Shaping a nanobody against a Muldoonvirus phage protein

The starting design is a 121-residue nanobody that rests its CDR2 and CDR3 loops, along with part of its framework, against a phage protein from Muldoonvirus. Every structure and binding change here comes from computation, and none has been checked by measurement.

Target: MSSKLNVRKFGIVKLKEMSDNAWLNIAGIDATSSTGIKLKKLEGQLIEDAVVFDEYDDGIYLDTWVDARALGAYCLPFSFFEVVSGEVE

Starting binder: QVQLQESGGGLVQAGGSLRLSCTYSGQTSDIRAVGWFRQAPGKERETVATINVRYGYTQYADAVKGRFTISRDNAKDTVYLEMNSLKPEDTAVYYCASSPRPYFRIDEINWGQGTQVTVSS

This is the structural model for those sequences.
């Protein structure tokens, strides 16, 4: 088994307020760039219809990331979010 | 090493269409995502659209939703950006980029050389 992707849907998540250091070192995004400024405006906000992806390769965990409409063309590490409303179908 | 080659840029009238291609070669098994970014004069490079090359999930900037489509052909190691209903504000150098992750980290992005798209009114 080479790779496996788990998809989980949540009704509402909250983007955490993260330090500039966390944005750079965890997400790889310069918090002072125009991209970073736009995304940081979502901090503290409730984000609807979040999709969480967990990826494994040969049974070894690789990454967990989040996509949502509010993020536009960006995905962010799951550690940047807290779940507010439980998983939905 | 991963190499990226863009093609398909050019001059087009407003309302027109253009398709960009990005062919990647080298250690392509390391690629998880490919994206199109653009940079207009005097502006920072911004994300336009991205695709997860393993699973096909796509993301779009709000400014291009409904007008641009990103797609993949894994058999050809190629990602396309189909641009419709083009506007003068879409004028930019468009860069293909690859990532070894499903998202793009500034320190891990592999950039192509870029292709100019000019939309005249």
């Amino acid at each position: 088994m080479s790779s496996k992707l788990n998809v989980r849907k949540f009704g509402i998540v909250k983007l955490k307020e993260m330090s500039d250091n966390a944005w750079l070192n965890i997400a790889g995004i310069d918090a002072t760039s125009s991209t970073g400024i736009k995304l940081k405006k979502l901090e503290g906000q409730l984000i609807e219809d979040a999709v969480v992806f967990d990826e494994y390769d040969d049974g070894i965990y690789l990454d967990t990331w989040v996509d949502a409409r509010a993020l536009g063309a960006y995905c962010l590490p799951f550690s940047f979010f807290e779940v507010v409303s439980g998983e939905v179908e | 090493q991963v190499q990226l080659q863009e093609s398909g840029g050019g001059l087009v009238q407003a309302g027109g269409s253009l398709r960009l291609s990005c062919t990647y070669s080298g250690q392509t098994s390391d690629i998880r995502a490919v994206g199109w970014f653009r940079q207009a004069p005097g502006k920072e490079r911004e994300t336009v659209a991205t695709i997860n090359v393993r699973y096909g999930y796509t993301q779009y900037a709000d400014a291009v939703k409904g007008r641009f489509t990103i797609s993949r052909d894994n058999a050809k190691d190629t990602v396309y950006l189909e641009m419709n209903s083009l506007k003068p504000e879409d004028t930019a150098v468009y860069y293909c980029a690859s990532s070894p992750r499903p998202y793009f980290r500034i320190d891990e992005i592999n950039w192509g050389q870029g292709t100019q798209v000019t939309v005249s009114s």

Numbering runs sequentially along each chain, not by an antibody scheme. CDR2 lies against target Ser3, Leu5, Phe53 and Glu55, while CDR3 reaches target Asp63, Trp65 and the stretch from Asn25 to Gly28. Framework Glu44 and Thr47 meet the target around Ser34 and Tyr74. All substitutions are in the binder, and each candidate is built from, and compared with, the best design so far.

Binder Arg101 forms a salt bridge with target Asp63, while Arg105 and Ile106 hydrogen-bond to the target backbone between Asn25 and Gly28. Do p.Arg101Leu, p.Arg105Lys and p.Ile106Tyr together strengthen binding?

Prediction: No, binding gets much weaker, and no reliable pose emerges. Losing the charge opposite Asp63 may contribute, but the three substitutions cannot be separated.

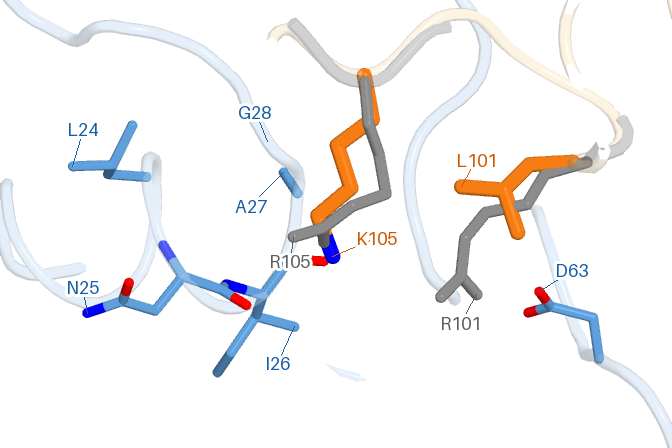
Binder p.Arg105Lys and p.Arg101Leu near target Asn25, Ile26 and Asp63, with old side chains gray, new ones orange and target residues blue. Dashes in these pictures mark polar contacts in a single prediction; the description keeps to bonds found in a majority of the models.

Binder Arg54 lies against target Ser3 and pairs with Glu55. Would p.Arg54Tyr hurt how this binder sticks?

Prediction: Yes, it is expected to hurt badly, leaving the binder's placement uncertain. A bulky, neutral ring probably suits this acidic patch less than a flexible, positive chain.

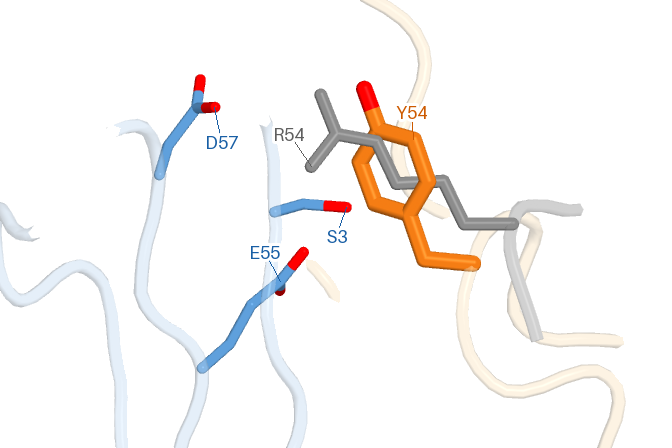
Binder p.Arg54Tyr beside target Ser3, Glu55 and Asp57.

In CDR3, Pro102 rests on target Trp65, and Arg105 and Ile106 hold the target backbone at Asn25, Ile26 and Gly28. Do p.Pro102Gln, p.Arg105Pro and p.Ile106Leu make the association less stable?

Prediction: No, it becomes more stable, and all three carry forward. Gln102 contacts target Trp65 and Cys75, Pro105 meets target Ile26, and Leu106 lies against target Leu24 with a backbone hydrogen bond to Asn25. Binder Arg32 now pairs with target Glu55 as Arg54 switches to target Asp57, although binder Tyr60 loses its backbone bond. Moving the proline may reshape the loop for a better fit, but the credit belongs to the set.

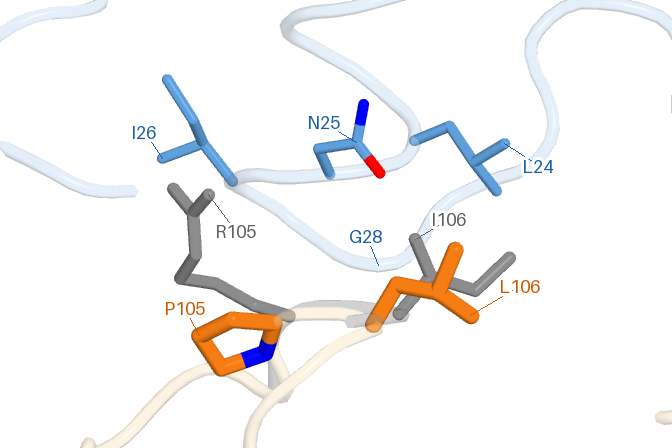
Binder p.Arg105Pro and p.Ile106Leu with target Leu24, Asn25, Ile26 and Gly28.

In CDR2, Tyr55 now covers target Ser3, Lys4, Leu5 and Glu55 and hydrogen-bonds to the target backbone at Lys4 and Tyr56. Is the p.Tyr55Leu variant a stronger binder?

Prediction: Yes, stronger, and it becomes the best design so far. Leucine packs against the same residues without the hydrogen bonds. This suggests that the site rewards nonpolar fit more than a hydroxyl, which must shed water to bond.

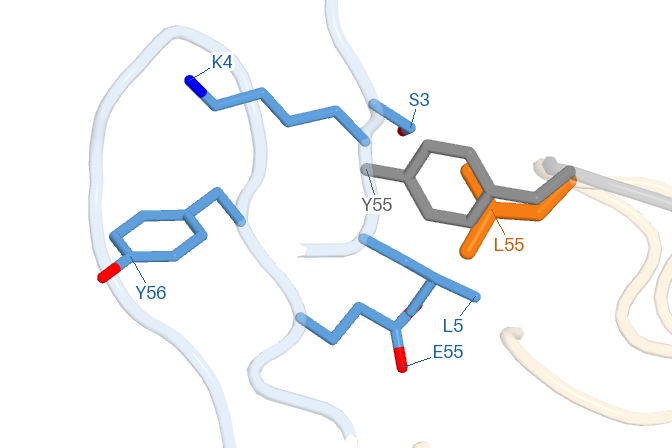
Binder p.Tyr55Leu among target Ser3, Lys4, Leu5 and Glu55.

Binder Leu55 occupies that patch, while Arg32 in CDR1 touches target Leu62 and pairs with Asp57. Do p.Arg32Asp and p.Leu55Ala strengthen binding?

Prediction: No, binding gets far weaker, with no dependable docking arrangement. Aspartate may be repelled by the target's acids, and alanine may be too short to pack; either could be responsible.

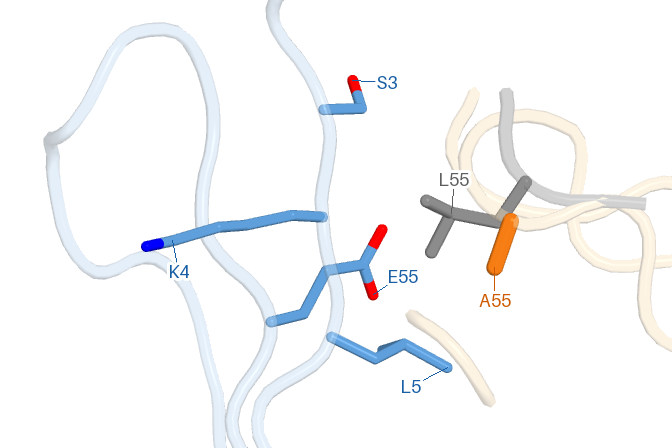
Binder p.Leu55Ala facing target Ser3, Lys4, Leu5 and Glu55.

Binder Tyr57 lies against target Phe53 and Trp65 and hydrogen-bonds to Asp67. Binder Phe104 grazes target Ala27 and Gly28, and Leu106 holds target Leu24 and Asn25. Would p.Tyr57Ser, p.Phe104Gly and p.Leu106His hurt the binder's grip?

Prediction: Yes, they should hurt severely, and no clear pose remains. Lost aromatic packing, a looser loop and a more polar residue beside Leu24 are all plausible causes.

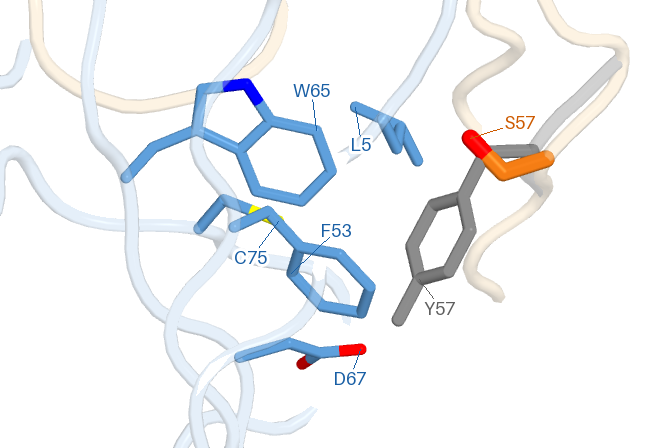
Binder p.Tyr57Ser near target Phe53, Trp65 and Asp67.

In CDR3, Tyr103 hydrogen-bonds to target Asp63 and nestles against Trp65, Leu76 and Pro77. Does p.Tyr103Asn make the association less stable?

Prediction: Yes, much less stable. The binder shifts, with Asn103 touching target Ile29 and bonding to the backbone of Ala27 and Cys75, while binder Arg32 and Glu44 lose contacts. Asparagine is polar but probably too small to fill the ring's place.

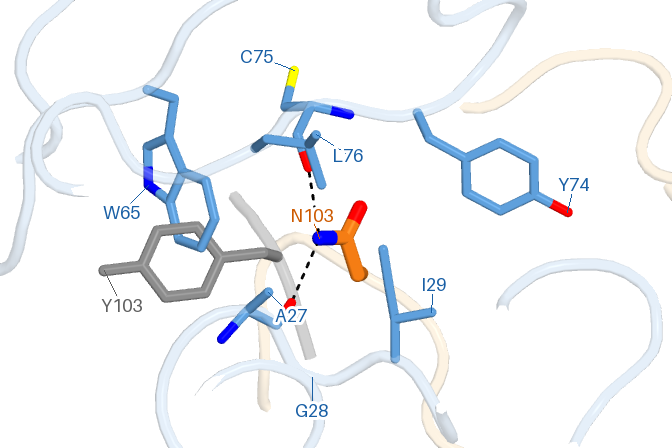
Binder p.Tyr103Asn with target Ala27, Ile29, Trp65 and Cys75.

Nearby, binder Arg101 makes its salt bridge to target Asp63. Is the p.Arg101Lys variant a stronger binder?

Prediction: No, it is a far weaker binder. The pose moves, and lysine finds no lasting partner. Charge alone seems insufficient, so arginine's reach and its flat, hydrogen-bonding guanidinium group probably matter.

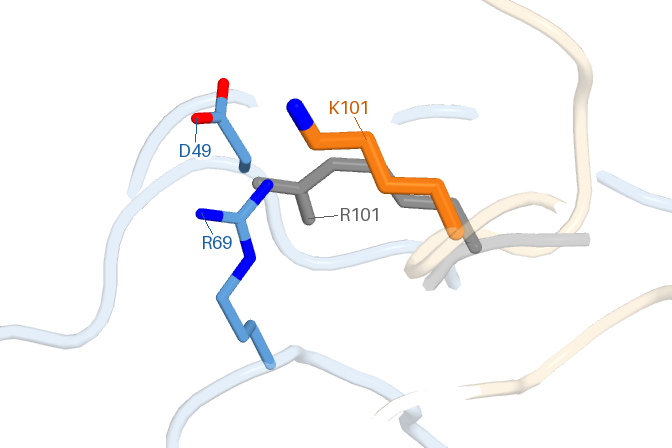
Binder p.Arg101Lys shown with target Asp49 and Arg69.

Binder Arg54 pairs with target Asp57, Tyr103 engages target Asp63 and Trp65, and Phe104 skims target Ala27 and Gly28. Do p.Arg54Leu, p.Tyr103Met and p.Phe104Thr strengthen binding?

Prediction: No, binding weakens greatly, and the binder cannot be placed reliably. Removing both a positive charge and a hydroxyl from an acidic surface is a likely cost, though each substitution's share is unknown.

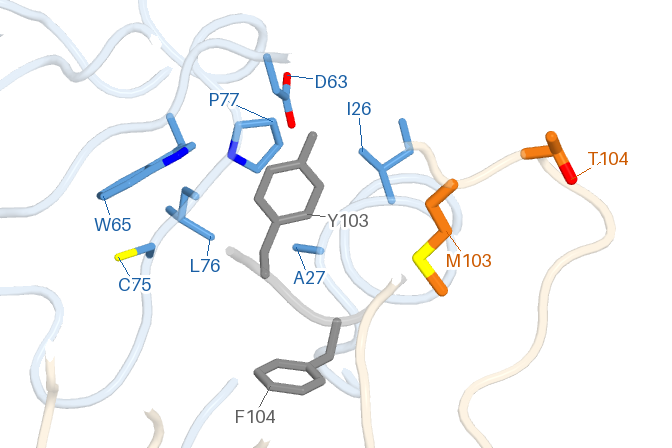
Binder p.Tyr103Met and p.Phe104Thr near target Ala27, Asp63, Trp65 and Pro77.

Ala33 in CDR1 makes no consistent contact with the target, whereas binder Arg54 has its salt bridge to target Asp57. Would p.Ala33Thr and p.Arg54Lys hurt how this binder sticks?

Prediction: No, they should actually help, and both carry forward. Thr33 has no regular partner either, Lys54 only brushes target Ser3, and binder Arg32 gains packing against target Glu55. These contacts do not readily explain the gain, but the salt bridge from position 54 appears dispensable.

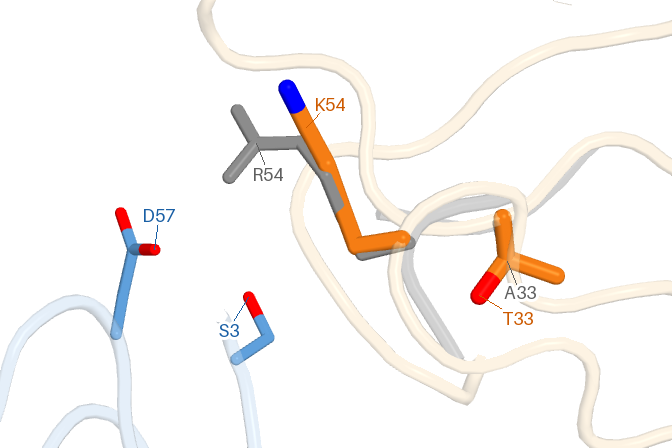
Binder p.Arg54Lys and p.Ala33Thr with target Ser3 and Asp57.

Binder Tyr103 still bonds to target Asp63 and rests against Trp65 and Pro77. Does p.Tyr103Arg make the association less stable?

Prediction: Yes, far less stable, with no trustworthy pose. Arginine could in principle pair with Asp63, but binder Arg101 already does, and the site probably needs the ring's shape.

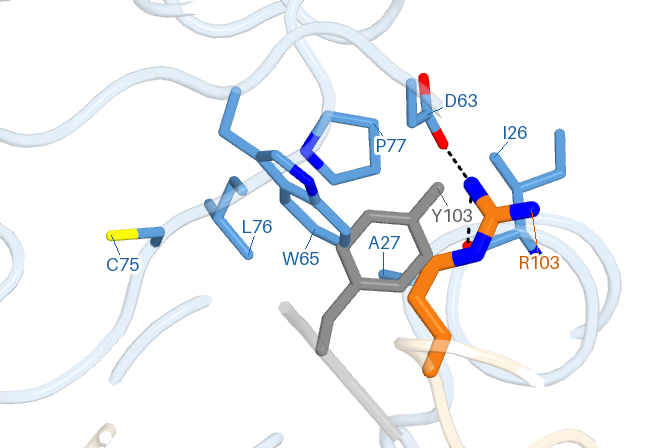
Binder p.Tyr103Arg beside target Asp63, Trp65 and Pro77.

Binder Arg32 now bridges target Glu55 and Asp57, Gln59 hydrogen-bonds to target Asp67, and Gln102 contacts target Trp65 and Cys75. Is the variant with p.Arg32Asn, p.Gln59Val and p.Gln102Val a stronger binder?

Prediction: No, it is much weaker, and its position is unresolved. Asparagine cannot form salt bridges and valine's side chain cannot hydrogen-bond, so the combined loss of polar pairing is a reasonable explanation.

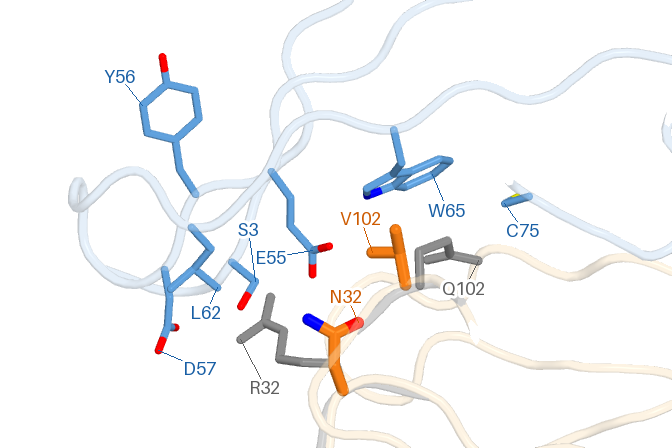
Binder p.Arg32Asn and p.Gln102Val with target Glu55, Asp57, Trp65 and Cys75.

In CDR3, Pro105 makes only glancing contact with target Asn25, Ile26 and Gly28. Does p.Pro105Gln strengthen binding?

Prediction: No, binding gets much weaker. Gln105 settles against target Ile26, but the pose changes, and binder Glu44, Thr47 and Tyr57 each lose some packing. Proline restricts the backbone, so its value may lie in shaping the loop.

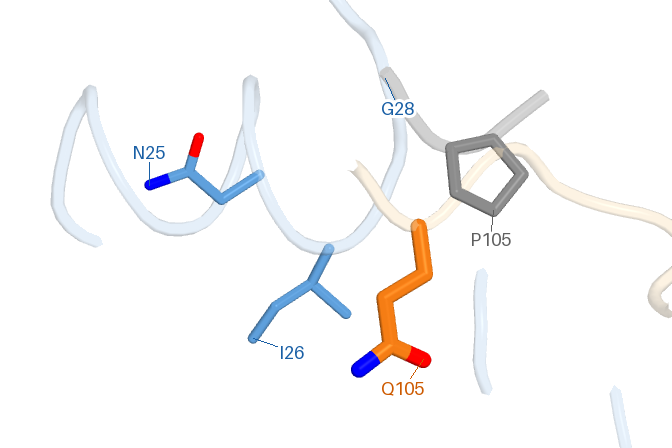
Binder p.Pro105Gln next to target Asn25, Ile26 and Gly28.

Binder Gln59 and Tyr103 hydrogen-bond to target Asp67 and Asp63 respectively, and Leu106 sits against target Leu24. Would p.Gln59Val, p.Tyr103Leu and p.Leu106Tyr hurt the binder's hold?

Prediction: Yes, they are expected to hurt greatly, and no convincing arrangement is found. The side chains facing those aspartates can no longer hydrogen-bond, and tyrosine may crowd Leu24; any of these changes could contribute.

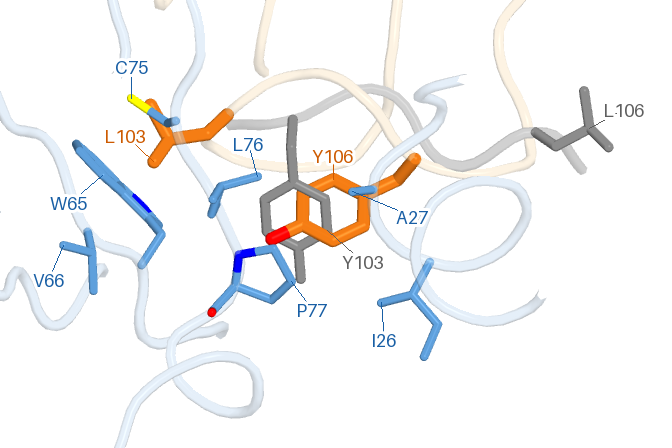
Binder p.Tyr103Leu and p.Leu106Tyr with target Ile26, Trp65, Cys75 and Pro77.

Binder Arg101 remains paired with Asp63 on a target strand. Does p.Arg101Ile make the association less stable?

Prediction: Yes, much less stable, without a well-defined pose. Isoleucine offers neither charge nor reach. Together with the lysine result, this points to a specific preference for arginine.

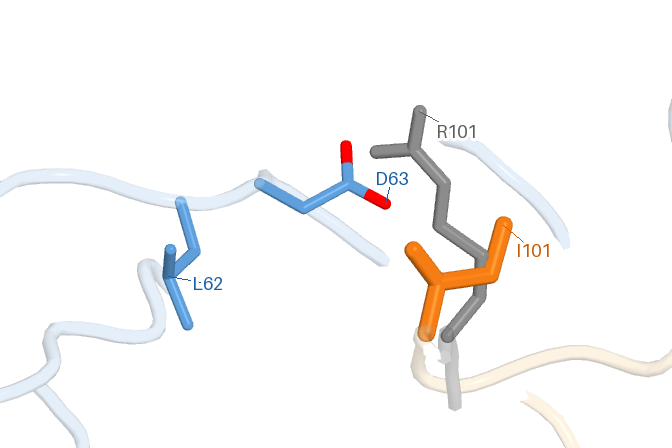
Binder p.Arg101Ile opposite target Leu62 and Asp63.

Binder Leu55 covers target Ser3 through Leu5 and Glu55, Gln102 meets target Trp65 and Cys75, and Pro105 lightly touches the target around Ile26. Is the variant with p.Leu55Arg, p.Gln102Gly and p.Pro105Ala a stronger binder?

Prediction: No, it is far weaker, and how it docks is unclear. Arginine may sit poorly beside target Lys4, while glycine and alanine may slacken CDR3.

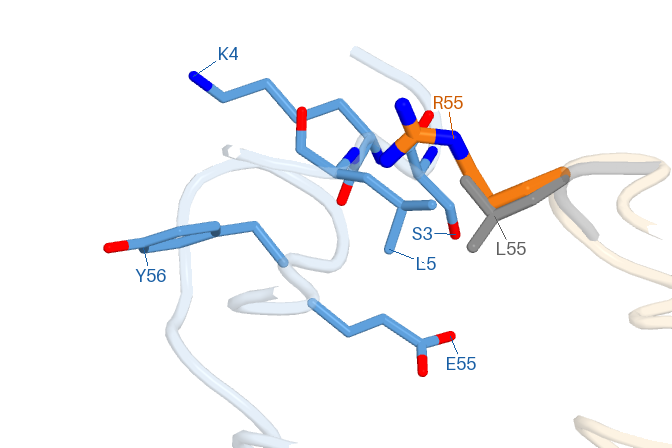
Binder p.Leu55Arg among target Ser3, Lys4, Leu5 and Glu55.

Binder Tyr57 lies against target Leu5, Phe53 and Trp65 and bonds to Asp67, while Gln102 also touches target Trp65 and Pro105 grazes target Ile26. Do p.Tyr57Asp, p.Gln102Gly and p.Pro105Asn strengthen binding?

Prediction: No, binding weakens sharply, with no secure placement. Aspartate would bring negative charge to a largely hydrophobic patch beside Asp67, and a more flexible CDR3 may add to the cost.

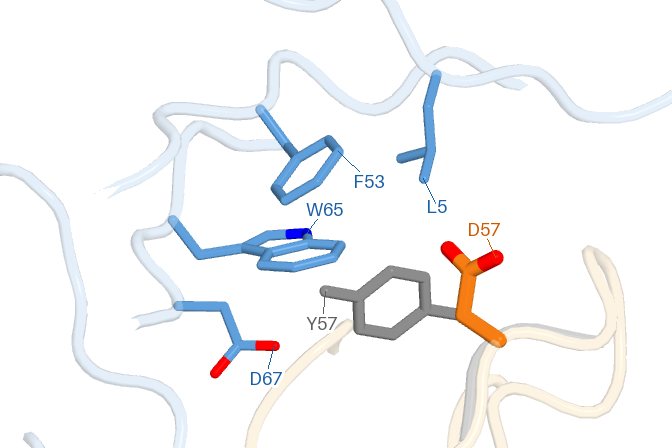
Binder p.Tyr57Asp facing target Leu5, Phe53, Trp65 and Asp67.

The best design overall carries p.Ala33Thr, p.Arg54Lys, p.Tyr55Leu, p.Pro102Gln, p.Arg105Pro and p.Ile106Leu. It is predicted to bind far better than the starting design, and its interface is modelled with confidence.

Final binder: QVQLQESGGGLVQAGGSLRLSCTYSGQTSDIRTVGWFRQAPGKERETVATINVKLGYTQYADAVKGRFTISRDNAKDTVYLEMNSLKPEDTAVYYCASSPRQYFPLDEINWGQGTQVTVSS

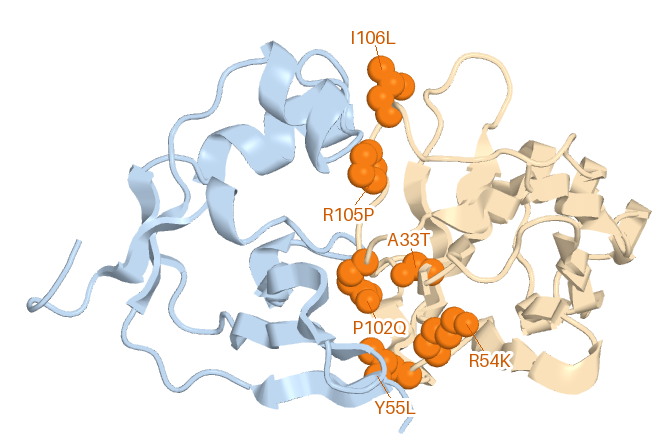
The whole final complex, with the target pale blue, the binder pale orange and side chains that differ from the start as orange spheres.

What, then, does this target want from a binder? The predictions favor well-shaped partners for its acidic residues. The clearest evidence is for binder Arg101 and Tyr103 at target Asp63, with the tyrosine ring also lying against Trp65. Binder Arg32 pairs with target Glu55 and Asp57, and binder Tyr57 and Gln59 bond to target Asp67, although these positions are tested only in combinations.

Around those anchors, the predictions favor leucine at binder position 55 against the target's Ser3 to Leu5 strand, and Gln102, Pro105 and Leu106 as a set in CDR3. Position 54 seems to suit a flexible, positive side chain, with lysine favored alongside Thr33. Framework Glu44 and Thr47 and CDR2 Asn52 add hydrogen bonds whose importance is untested.

The predictions argue against lysine or isoleucine at binder position 101, asparagine or arginine at 103, tyrosine at 54 and glutamine at 105. More tentatively, they discourage acidic residues at 32 and 57 and glycine at 102 or 104.